The starting design is a 72-residue minibinder of four helices, and the model finds no reliable way to seat it on its target, a 3'-5' exonuclease from Spirochaetota.

Target: MTYDWIAAVYDKAVFTAFDTETTGLKQEEDSVVEIGGIKFDHRGVIARFNILINPGKPMPEDVTAVNNITDAMLADKPPFNAVIPDFLRFIKKTVLVAHNAPFDIGFINNELKRCKKPPLTNKVIDTLVLAQEVFPGLGKHQYRLQNLALQFGITALEAHRAEDDSRVCMEFFTIAVEHFFKNNEKLVKQIKANTNIEEILREAPPPVADLGRDLF

Starting design: MTDEELKEKFKELFDDFEGEDVTLEEALEVFEKLDSENKKKIVYLMMFALFKQRSISKKEVMRFMRKLLKKQ

The two are predicted to dock like this:
Amino acid sequence: MTYDWIAAVYDKAVFTAFDTETTGLKQEEDSVVEIGGIKFDHRGVIARFNILINPGKPMPEDVTAVNNITDAMLADKPPFNAVIPDFLRFIKKTVLVAHNAPFDIGFINNELKRCKKPPLTNKVIDTLVLAQEVFPGLGKHQYRLQNLALQFGITALEAHRAEDDSRVCMEFFTIAVEHFFKNNEKLVKQIKANTNIEEILREAPPPVADLGRDLF
Amino acid sequence: MTDEELKEKFKELFDDFEGEDVTLEEALEVFEKLDSENKKKIVYLMMFALFKQRSISKKEVMRFMRKLLKKQ
């Protein structure tokens, strides 16, 4: 499994599940308008983060139809450069967890680039990849976050809002990781015996975002 | 994209959305009445939803199309 190293660090690592809402699909042209995050470890939730961001341009009507974020909601909110120091402090020394992570990481990294800041260096777990590997064969469309929530009995309170989607992502991550541990006990013991925890938790440059599944 | 290309893209994407209470034929009837700009908005909405891995329904796609049609 892509993320079996989690077995070695789960009891010691701090994670941040996060989600963004954006003005569109194009990381180099579109902007982040909401960041939500849940900081947690194996014992539970440590902290929450939620901020709306004024992108300095109008929300397209077709995007608002999907994420329910309107110009009125954003009008009095701070710009990205005012928000990002708080987010960077929130995620510092945490393993990032996100559903379809290259999308959100790529958007954050493009915003950082516009602010002349370095890209994120955190380890990243993509719960889409985790779901496909731990729960193969669910069927077409069943790996969407809200469908995983339904499948695994996770209550979705405010669909298409970043903090609630982050909580759903955290809860799914926990279910998937614990399922993996329960069903692979021998491999988990082997991983714990053979893994350098300090090396895994050391930050590394993030991979380049790949939007190769761009539908245009 | 031409209107014909947008129509074909709409047809390709529609089956990927949830719900069996709206047929492709019913959806195309409304889609064809949209002007070219609104056809582009619908195709973009559908692509955005699928790329973000969000669960929106065929009913919701229909509702947005009818909203756009009323404005034209």
């Amino acid at each position: 499994m892509t993320y079996d190293w989690i077995a070695a660090v789960y009891d010691k690592a701090v994670f941040t599940a996060f989600d963004t809402e954006t003005t569109g699909l194009k990381q180099e042209e579109d902007s982040v308008v909401e960041i939500g995050g849940i900081k947690f470890d194996h014992r539970g939730v440590i902290a929450r983060f939620n901020i709306l961001i004024n992108p300095g341009k109008p929300m397209p009507e077709d995007v608002t139809a999907v994420n329910n974020i309107t110009d009125a909601m954003l009008a009095d909110k701070p710009p990205f450069n005012a928000v990002i120091p708080d987010f960077l402090r929130f995620i510092k020394k945490t393993v990032l967890v996100a559903h379809n992570a290259p999308f959100d990481i790529g958007f954050i990294n493009n915003e950082l680039k516009r602010c002349k800041k370095p890209p994120l260096t955190n380890k990243v777990i993509d719960t889409l990849v985790l779901a496909q590997e731990v729960f193969p064969g669910l069927g077409k469309h069943q790996y969407r976050l809200q469908n995983l929530a339904l499948q695994f009995g996770i209550t979705a309170l405010e669909a298409h809002r970043a903090e609630d989607d982050s909580r759903v992502c955290m809860e799914f991550f926990t279910i998937a990781v614990e399922h993996f541990f329960k069903n692979n006990e021998k491999l988990v013991k082997q991983i714990k015996a053979n893994t350098n925890i300090e090396e895994i938790l050391r930050e590394a440059p993030p991979p380049v975002a790949d939007l190769g599944r761009d539908l245009f | 994209m031409t209107d014909e290309e947008l129509k074909e893209k709409f047809k390709e994407l529609f089956d990927d959305f949830e719900g069996e209470d709206v047929t492709l034929e019913e959806a195309l009837e409304v889609f064809e009445k949209l002007d070219s700009e609104n056809k582009k908005k619908i195709v973009y909405l559908m692509m955005f939803a699928l790329f973000k891995q969000r669960s929106i329904s065929k009913k919701e796609v229909m509702r947005f199309m009818r909203k756009l049609l009323k404005k034209q």

All structures and binding outcomes here are computed by a structure prediction model, not measured. Each candidate replaces binder residues in the working design, the best so far, and is compared with it.

## Candidate 1

What does p.Phe51Trp+p.Ser55Leu do? It enlarges a ring in helix 3 and makes a loop residue hydrophobic, where neither has a known partner.

Result: Predicted affinity decreases, and the starting design stays. Placement remains uncertain, so no contact explains the drop.

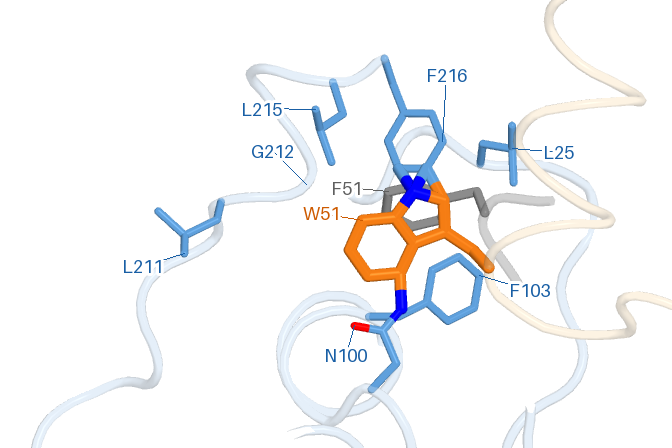
Binder p.Phe51Trp near target Leu25, Asn100 and Phe103, with the old side chain gray, the new one orange and target residues blue, as in all close-ups. Only one of the repeated predictions is pictured each time, with dashes for its possible hydrogen bonds; the text goes by what most predictions agree on, which may be fewer bonds.

## Candidate 2

How does p.Phe48Val+p.Arg54Ser fare? A helix 3 ring and a loop charge, both without assigned contacts, give way to small side chains.

Result: The calculation disfavors the pair, which is dropped. With the binder still unseated, the cause is unknown.

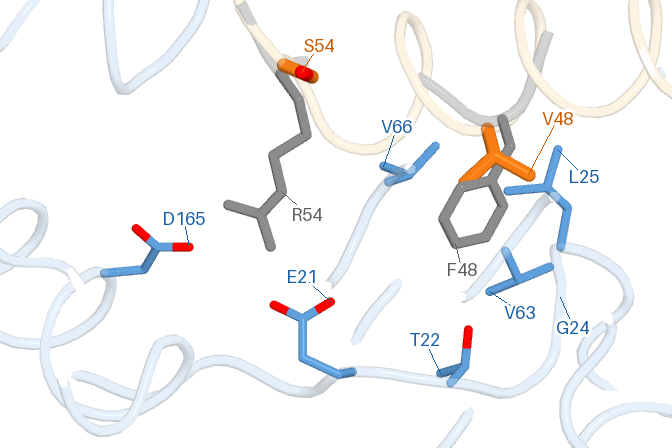
Binder p.Phe48Val+p.Arg54Ser with target Glu21, Leu25, Val66 and Asp165.

## Candidate 3

Does charge matter in p.Lys41Ser+p.Arg54Asp? It removes a positive charge from helix 3 and reverses one in the loop, neither with an established partner.

Result: Predicted affinity is essentially unchanged, and the starting design stays. No dependable pose emerges, so this says little about either charge in a seated binder.

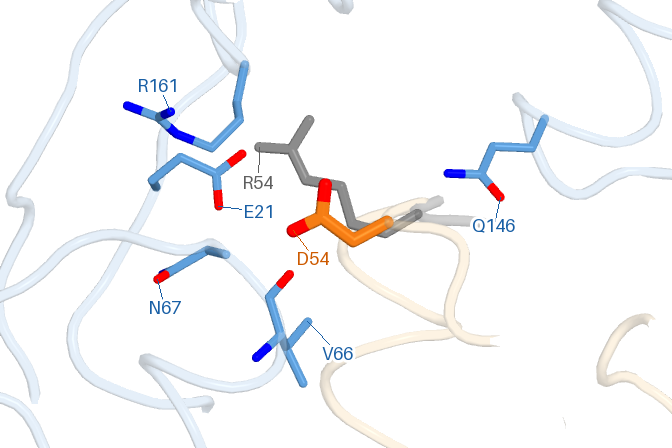
Binder p.Arg54Asp with target Glu21, Asn67 and Arg161, the old binder laid onto the new pose.

## Candidate 4

What follows from p.Leu13Glu+p.Tyr44Trp, which puts an acid in helix 1 and a larger ring in helix 3? The old residues' contacts are unknown.

Result: Predicted affinity decreases, so neither is kept. The pose stays unresolved. Losing leucine might loosen the binder's own fold, but that is conjecture.

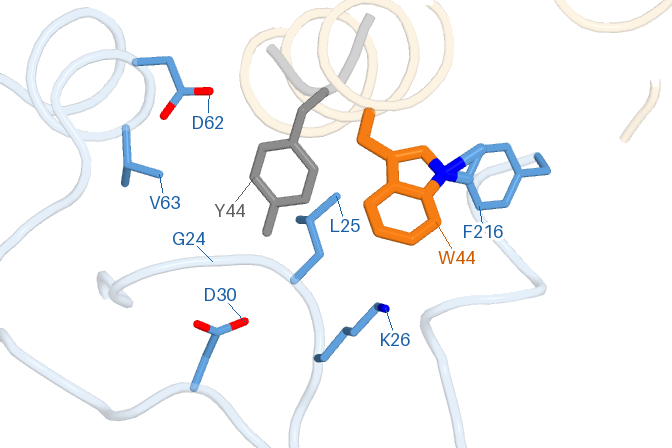
Binder p.Tyr44Trp with target Leu25, Asp62 and Val63.

## Candidate 5

Can flexible hydrophobic chains stand in for rings? In p.Phe48Leu+p.Phe64Met, helices 3 and 4 each give up a phenylalanine with no defined partner.

Result: This candidate is disfavored by the calculation and set aside. It has no trustworthy pose to show which replacement matters.

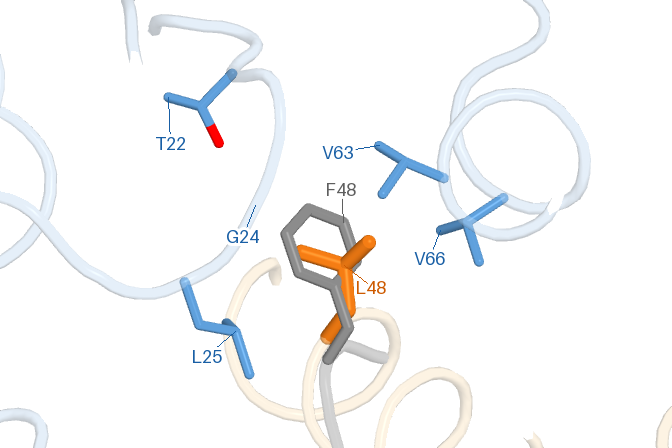
Binder p.Phe48Leu with target Gly24, Leu25, Val63 and Val66.

## Candidate 6

What about p.Asp16Leu alone? It makes a helix 1 acid, so far without known contacts, hydrophobic.

Result: Predicted affinity holds about level, and the starting design remains. Leu16 does settle against target His141, but the contact brings no evident advantage.

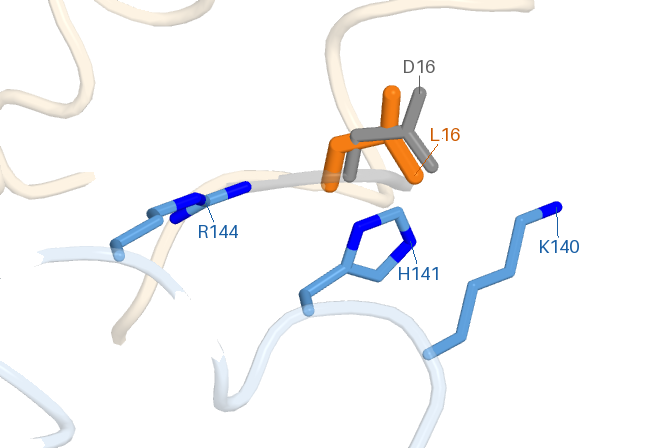
Binder p.Asp16Leu with target Lys140, His141 and Arg144.

## Candidate 7

What happens when p.Glu18Asp+p.Phe51Ala shortens a loop acid and trims a helix 3 ring to a methyl group? Neither old residue has a reliable placement.

Result: Predicted affinity increases, and this becomes the working design. The binder now has a pose, with Asp18 grazing target Asn147 and Ala51 grazing target Leu25. Such light contacts suggest that less bulk lets neighboring residues reach the target. That fits the earlier decline with Trp51, though neither replacement is isolated.

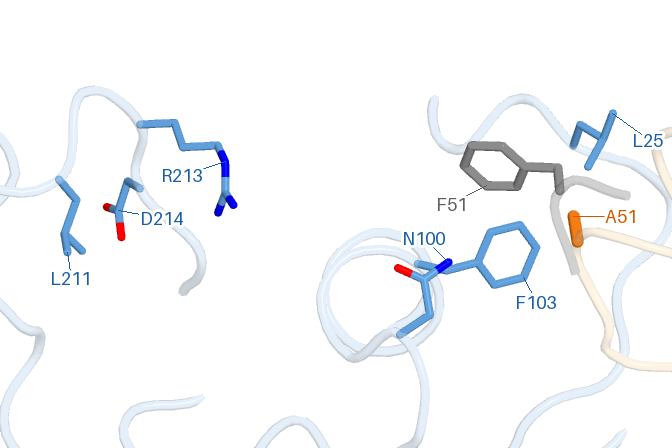
Binder p.Phe51Ala with target Leu25, Asn100 and Phe103.

## Candidate 8

Does similar trimming suit the next position along helix 3? In p.Leu50Ala, the leucine being replaced rests against target Arg144.

Result: The calculation is indifferent, so Leu50 stays. Ala50 hardly reaches Arg144, but binder Ala51 gains a backbone hydrogen bond to target Asn100 and packing on Phe103, while binder Gln53 meets target Asn100. These gains may offset the loss.

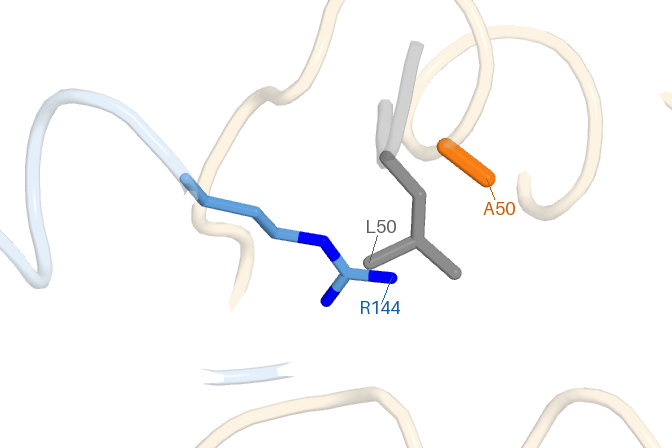
Binder p.Leu50Ala with target Arg144.

## Candidate 9

How does p.Lys41Leu+p.Arg54Asn compare? Binder Lys41 only brushes target Glu61 and Asp62. Binder Arg54 forms salt bridges with target Glu21 and Asp165, hydrogen-bonds to His160, and lies against His160 and Val66.

Result: Predicted affinity decreases, and the pair is rejected. The pose becomes uncertain. Neutral asparagine cannot form arginine's salt bridges, a likely cause, though Leu41 may contribute.

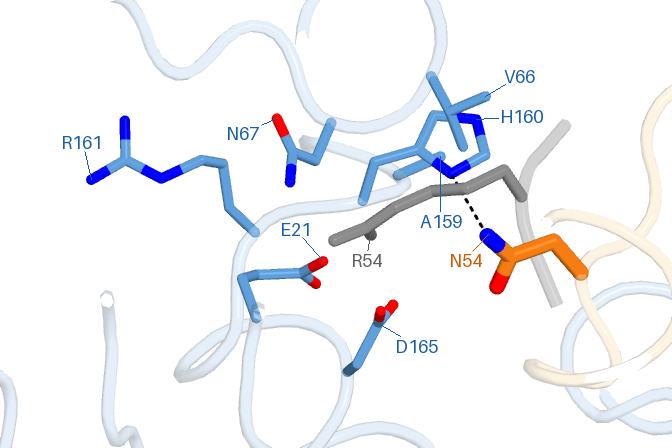
Binder p.Arg54Asn with target Glu21, Val66, His160 and Asp165.

## Candidate 10

What do two leucines do in p.Lys52Leu+p.Phe64Leu? In helix 3, Lys52 pairs with target Asp19 and Asp104, hydrogen-bonds to the Thr20 backbone and leans on Phe103. Binder Phe64 covers target Glu61, Asp62 and Ala65.

Result: The calculation strongly disfavors this candidate, and it is discarded. No reliable pose survives. Leucine offers the acids around position 52 neither charge nor hydrogen bond, which probably adds to any cost of losing the ring.

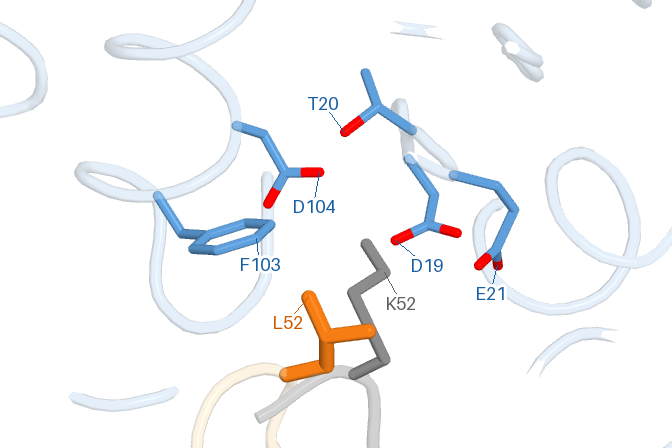
Binder p.Lys52Leu with target Asp19, Thr20, Phe103 and Asp104.

## Candidate 11

And if p.Phe64Leu has a different partner, as in p.Asp16Trp+p.Phe64Leu? Binder Asp16 packs against and hydrogen-bonds to target His141, and forms a salt bridge with Arg144. Binder Phe64 lies on target Glu61, Asp62 and Ala65.

Result: Predicted affinity decreases, leaving the working design in place. Placement is again uncertain. Tryptophan forfeits the salt bridge, but Leu16 was tolerated before the binder was seated, and Leu64 could equally be responsible.

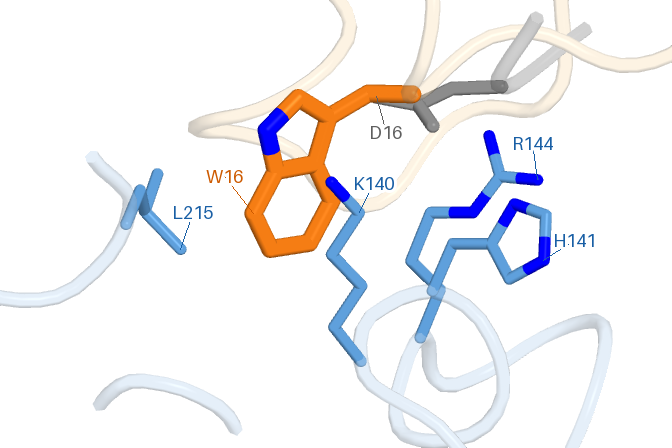
Binder p.Asp16Trp with target Lys140, His141 and Arg144.

## Candidate 12

How much can a conservative replacement such as p.Leu45Met matter? Leu45, in helix 3, touches only target Val66.

Result: Predicted affinity increases sharply, and Met45 joins the working design. It spreads across target Asp62, Ala65 and Val66. Binder Lys41 now packs against target Glu61 and Asp62, and binder Ser55 hydrogen-bonds to target Asn147. The longer, unbranched chain probably follows the target helix more closely, seating its neighbors too.

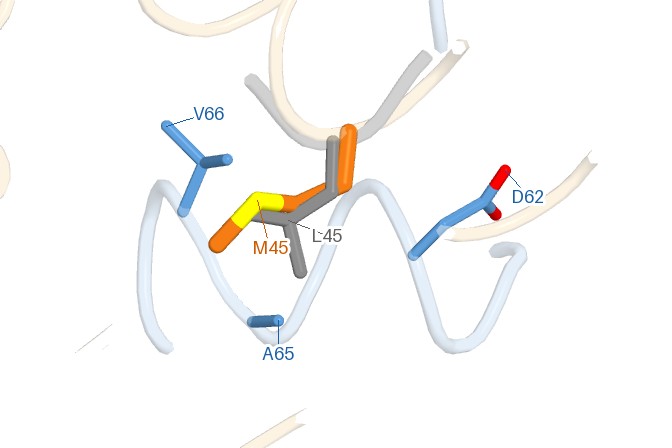
Binder p.Leu45Met with target Asp62, Ala65 and Val66.

## Candidate 13

What does helix 3 make of p.Tyr44Arg+p.Phe48Tyr? Binder Tyr44 rests on target Leu25 and hydrogen-bonds to its backbone. Binder Phe48 sits among target Gly24, Leu25, Val63 and Val66.

Result: The calculation favors the pair, and both are carried forward. Arg44 packs against target Asp62 and forms a salt bridge with it. Tyr48 keeps the ring's packing and adds hydrogen bonds to target Glu21, Asn67 and Thr22, including the Thr22 backbone. Binder Asp15 also gains a backbone hydrogen bond to target His141, and binder Ala51 meets target Phe103. The hydroxyl seems to suit a hydrophobic pocket with a polar edge, though the credit cannot be divided.

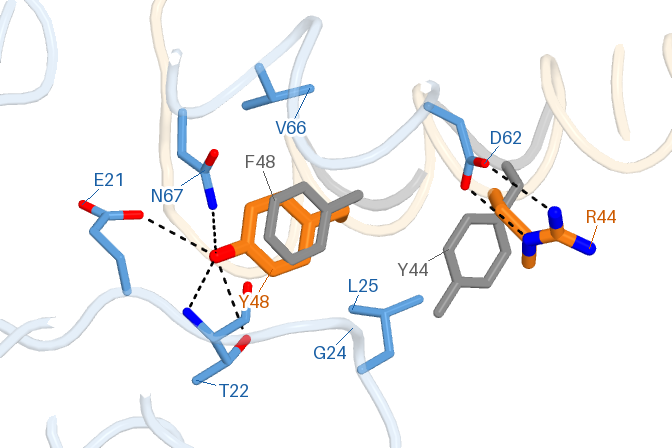
Binder p.Tyr44Arg+p.Phe48Tyr with target Glu21, Thr22, Leu25, Asp62 and Asn67.

## Candidate 14

Would a small polar residue serve at position 45? With p.Met45Ser, serine takes over from a chain spanning target Asp62, Ala65 and Val66.

Result: Predicted affinity decreases, so methionine stays. Ser45 touches only Asp62. Taken with leucine's showing, this suggests the position needs both reach and hydrophobic surface.

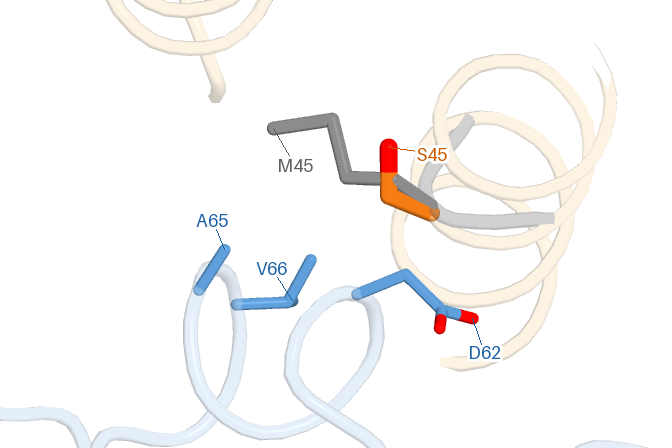
Binder p.Met45Ser with target Asp62, Ala65 and Val66.

## Candidate 15

What comes of p.Ile56Phe+p.Phe64Arg, which adds a ring in the loop and a charge in helix 4? Binder Ile56 contacts target Val66, and binder Phe64 covers target Glu61, Asp62 and Ala65.

Result: Predicted affinity decreases steeply, and neither is adopted. Phe56 leaves Val66 and just skims target Arg144. Arg64 touches target Ala65 and hydrogen-bonds to its backbone, but pairs with neither acid. Binder Lys41 also loses its packing on target Glu61. Poorer coverage of this target helix is the likely cost.

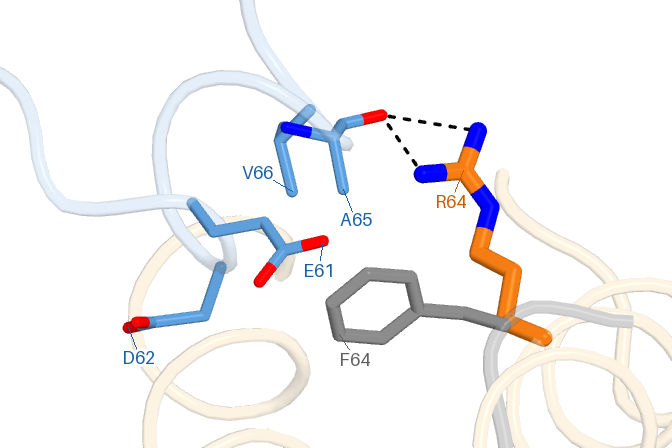
Binder p.Phe64Arg with target Glu61, Asp62, Ala65 and Val66.

## Candidate 16

Can the loop turn hydrophobic with p.Gln53Met+p.Arg54Leu? Binder Gln53 lies against target His99 and Arg144, while binder Arg54 bridges target Glu21 and Asp165.

Result: This pair is heavily disfavored by the calculation and dropped. The binder loses its reliable placement. Leaving both acids without their partner is a plausible reason, although Met53 may share the blame.

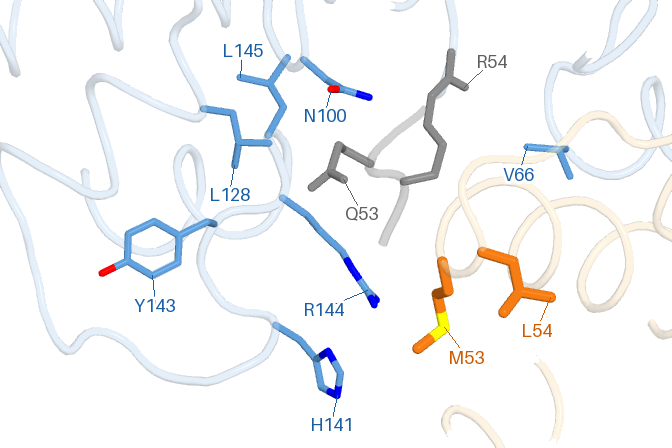
Binder p.Gln53Met+p.Arg54Leu with target Val66, Asn100 and Arg144, the variant laid onto the earlier design's pose.

## Candidate 17

What if arginine moves from one position to another, through p.Lys41Arg+p.Arg54Tyr? Binder Lys41 packs against target Glu61 and Asp62, with a salt bridge to Glu61. Binder Arg54 pairs with target Glu21 and Asp165.

Result: Predicted affinity decreases greatly, and the working design stands. Arg41 keeps only the salt bridge, Tyr54 lies on target Arg144, and the pose shifts. Binder Lys52 picks up a salt bridge with target Glu21, but binder Asp15 and Asp16 lose backbone hydrogen bonds to target His141 and Arg144 respectively, and Asp16 its salt bridge with target Lys140. Arg54 may therefore help position the whole binder.

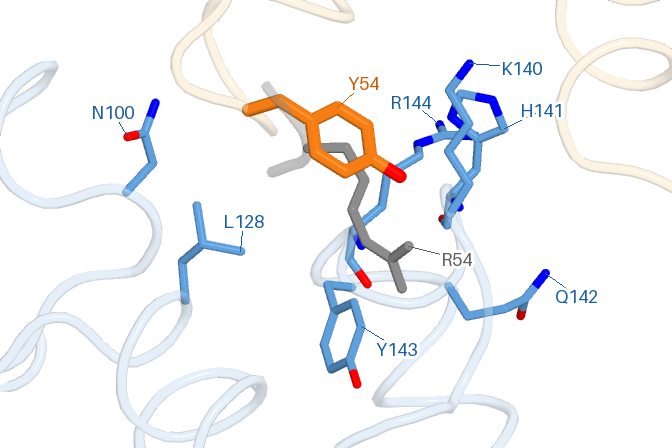
Binder p.Arg54Tyr with target Lys140, His141 and Arg144, the old binder laid onto the new pose.

## What the predictions favor

The best design is candidate 13, carrying p.Glu18Asp+p.Tyr44Arg+p.Leu45Met+p.Phe48Tyr+p.Phe51Ala. Its interface is modelled with confidence, and its predicted affinity is far above that of the starting design.

Final design: MTDEELKEKFKELFDDFDGEDVTLEEALEVFEKLDSENKKKIVRMMMYALAKQRSISKKEVMRFMRKLLKKQ

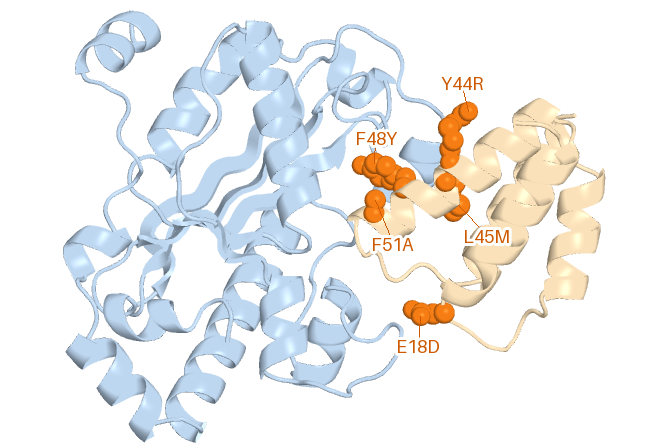
The final complex, with the target pale blue, the binder pale orange and side chains that differ from the start as orange spheres.

The predictions favor close packing along the target helix running from Glu61 to Asn67. Binder position 45 wants a long, flexible hydrophobic chain, the best-isolated lesson here, with Ile56 and Phe64 completing the cover. Position 48 suits an aromatic ring with a hydroxyl, filling the pocket at target Leu25, Val63 and Val66 while bonding to its polar edge. Position 51 appears to need a small residue.

Complementary charges surround this packing. Binder Lys52 meets target Asp19 and Asp104, and binder Arg54 meets target Glu21 and Asp165. Binder Lys41 and Lys71 pair with target Glu61, and binder Arg44 with target Asp62. The binder's acidic Asp15, Asp16 and Asp18 face the target loop bearing Lys140, His141 and Arg144.

The calculations argue against shortening position 45, adding bulk at 51, giving up the ring at 48 or 64, and removing the positive charge at 52 or 54 once the binder is seated. Apart from position 45, these cautions rest on paired replacements and are less certain.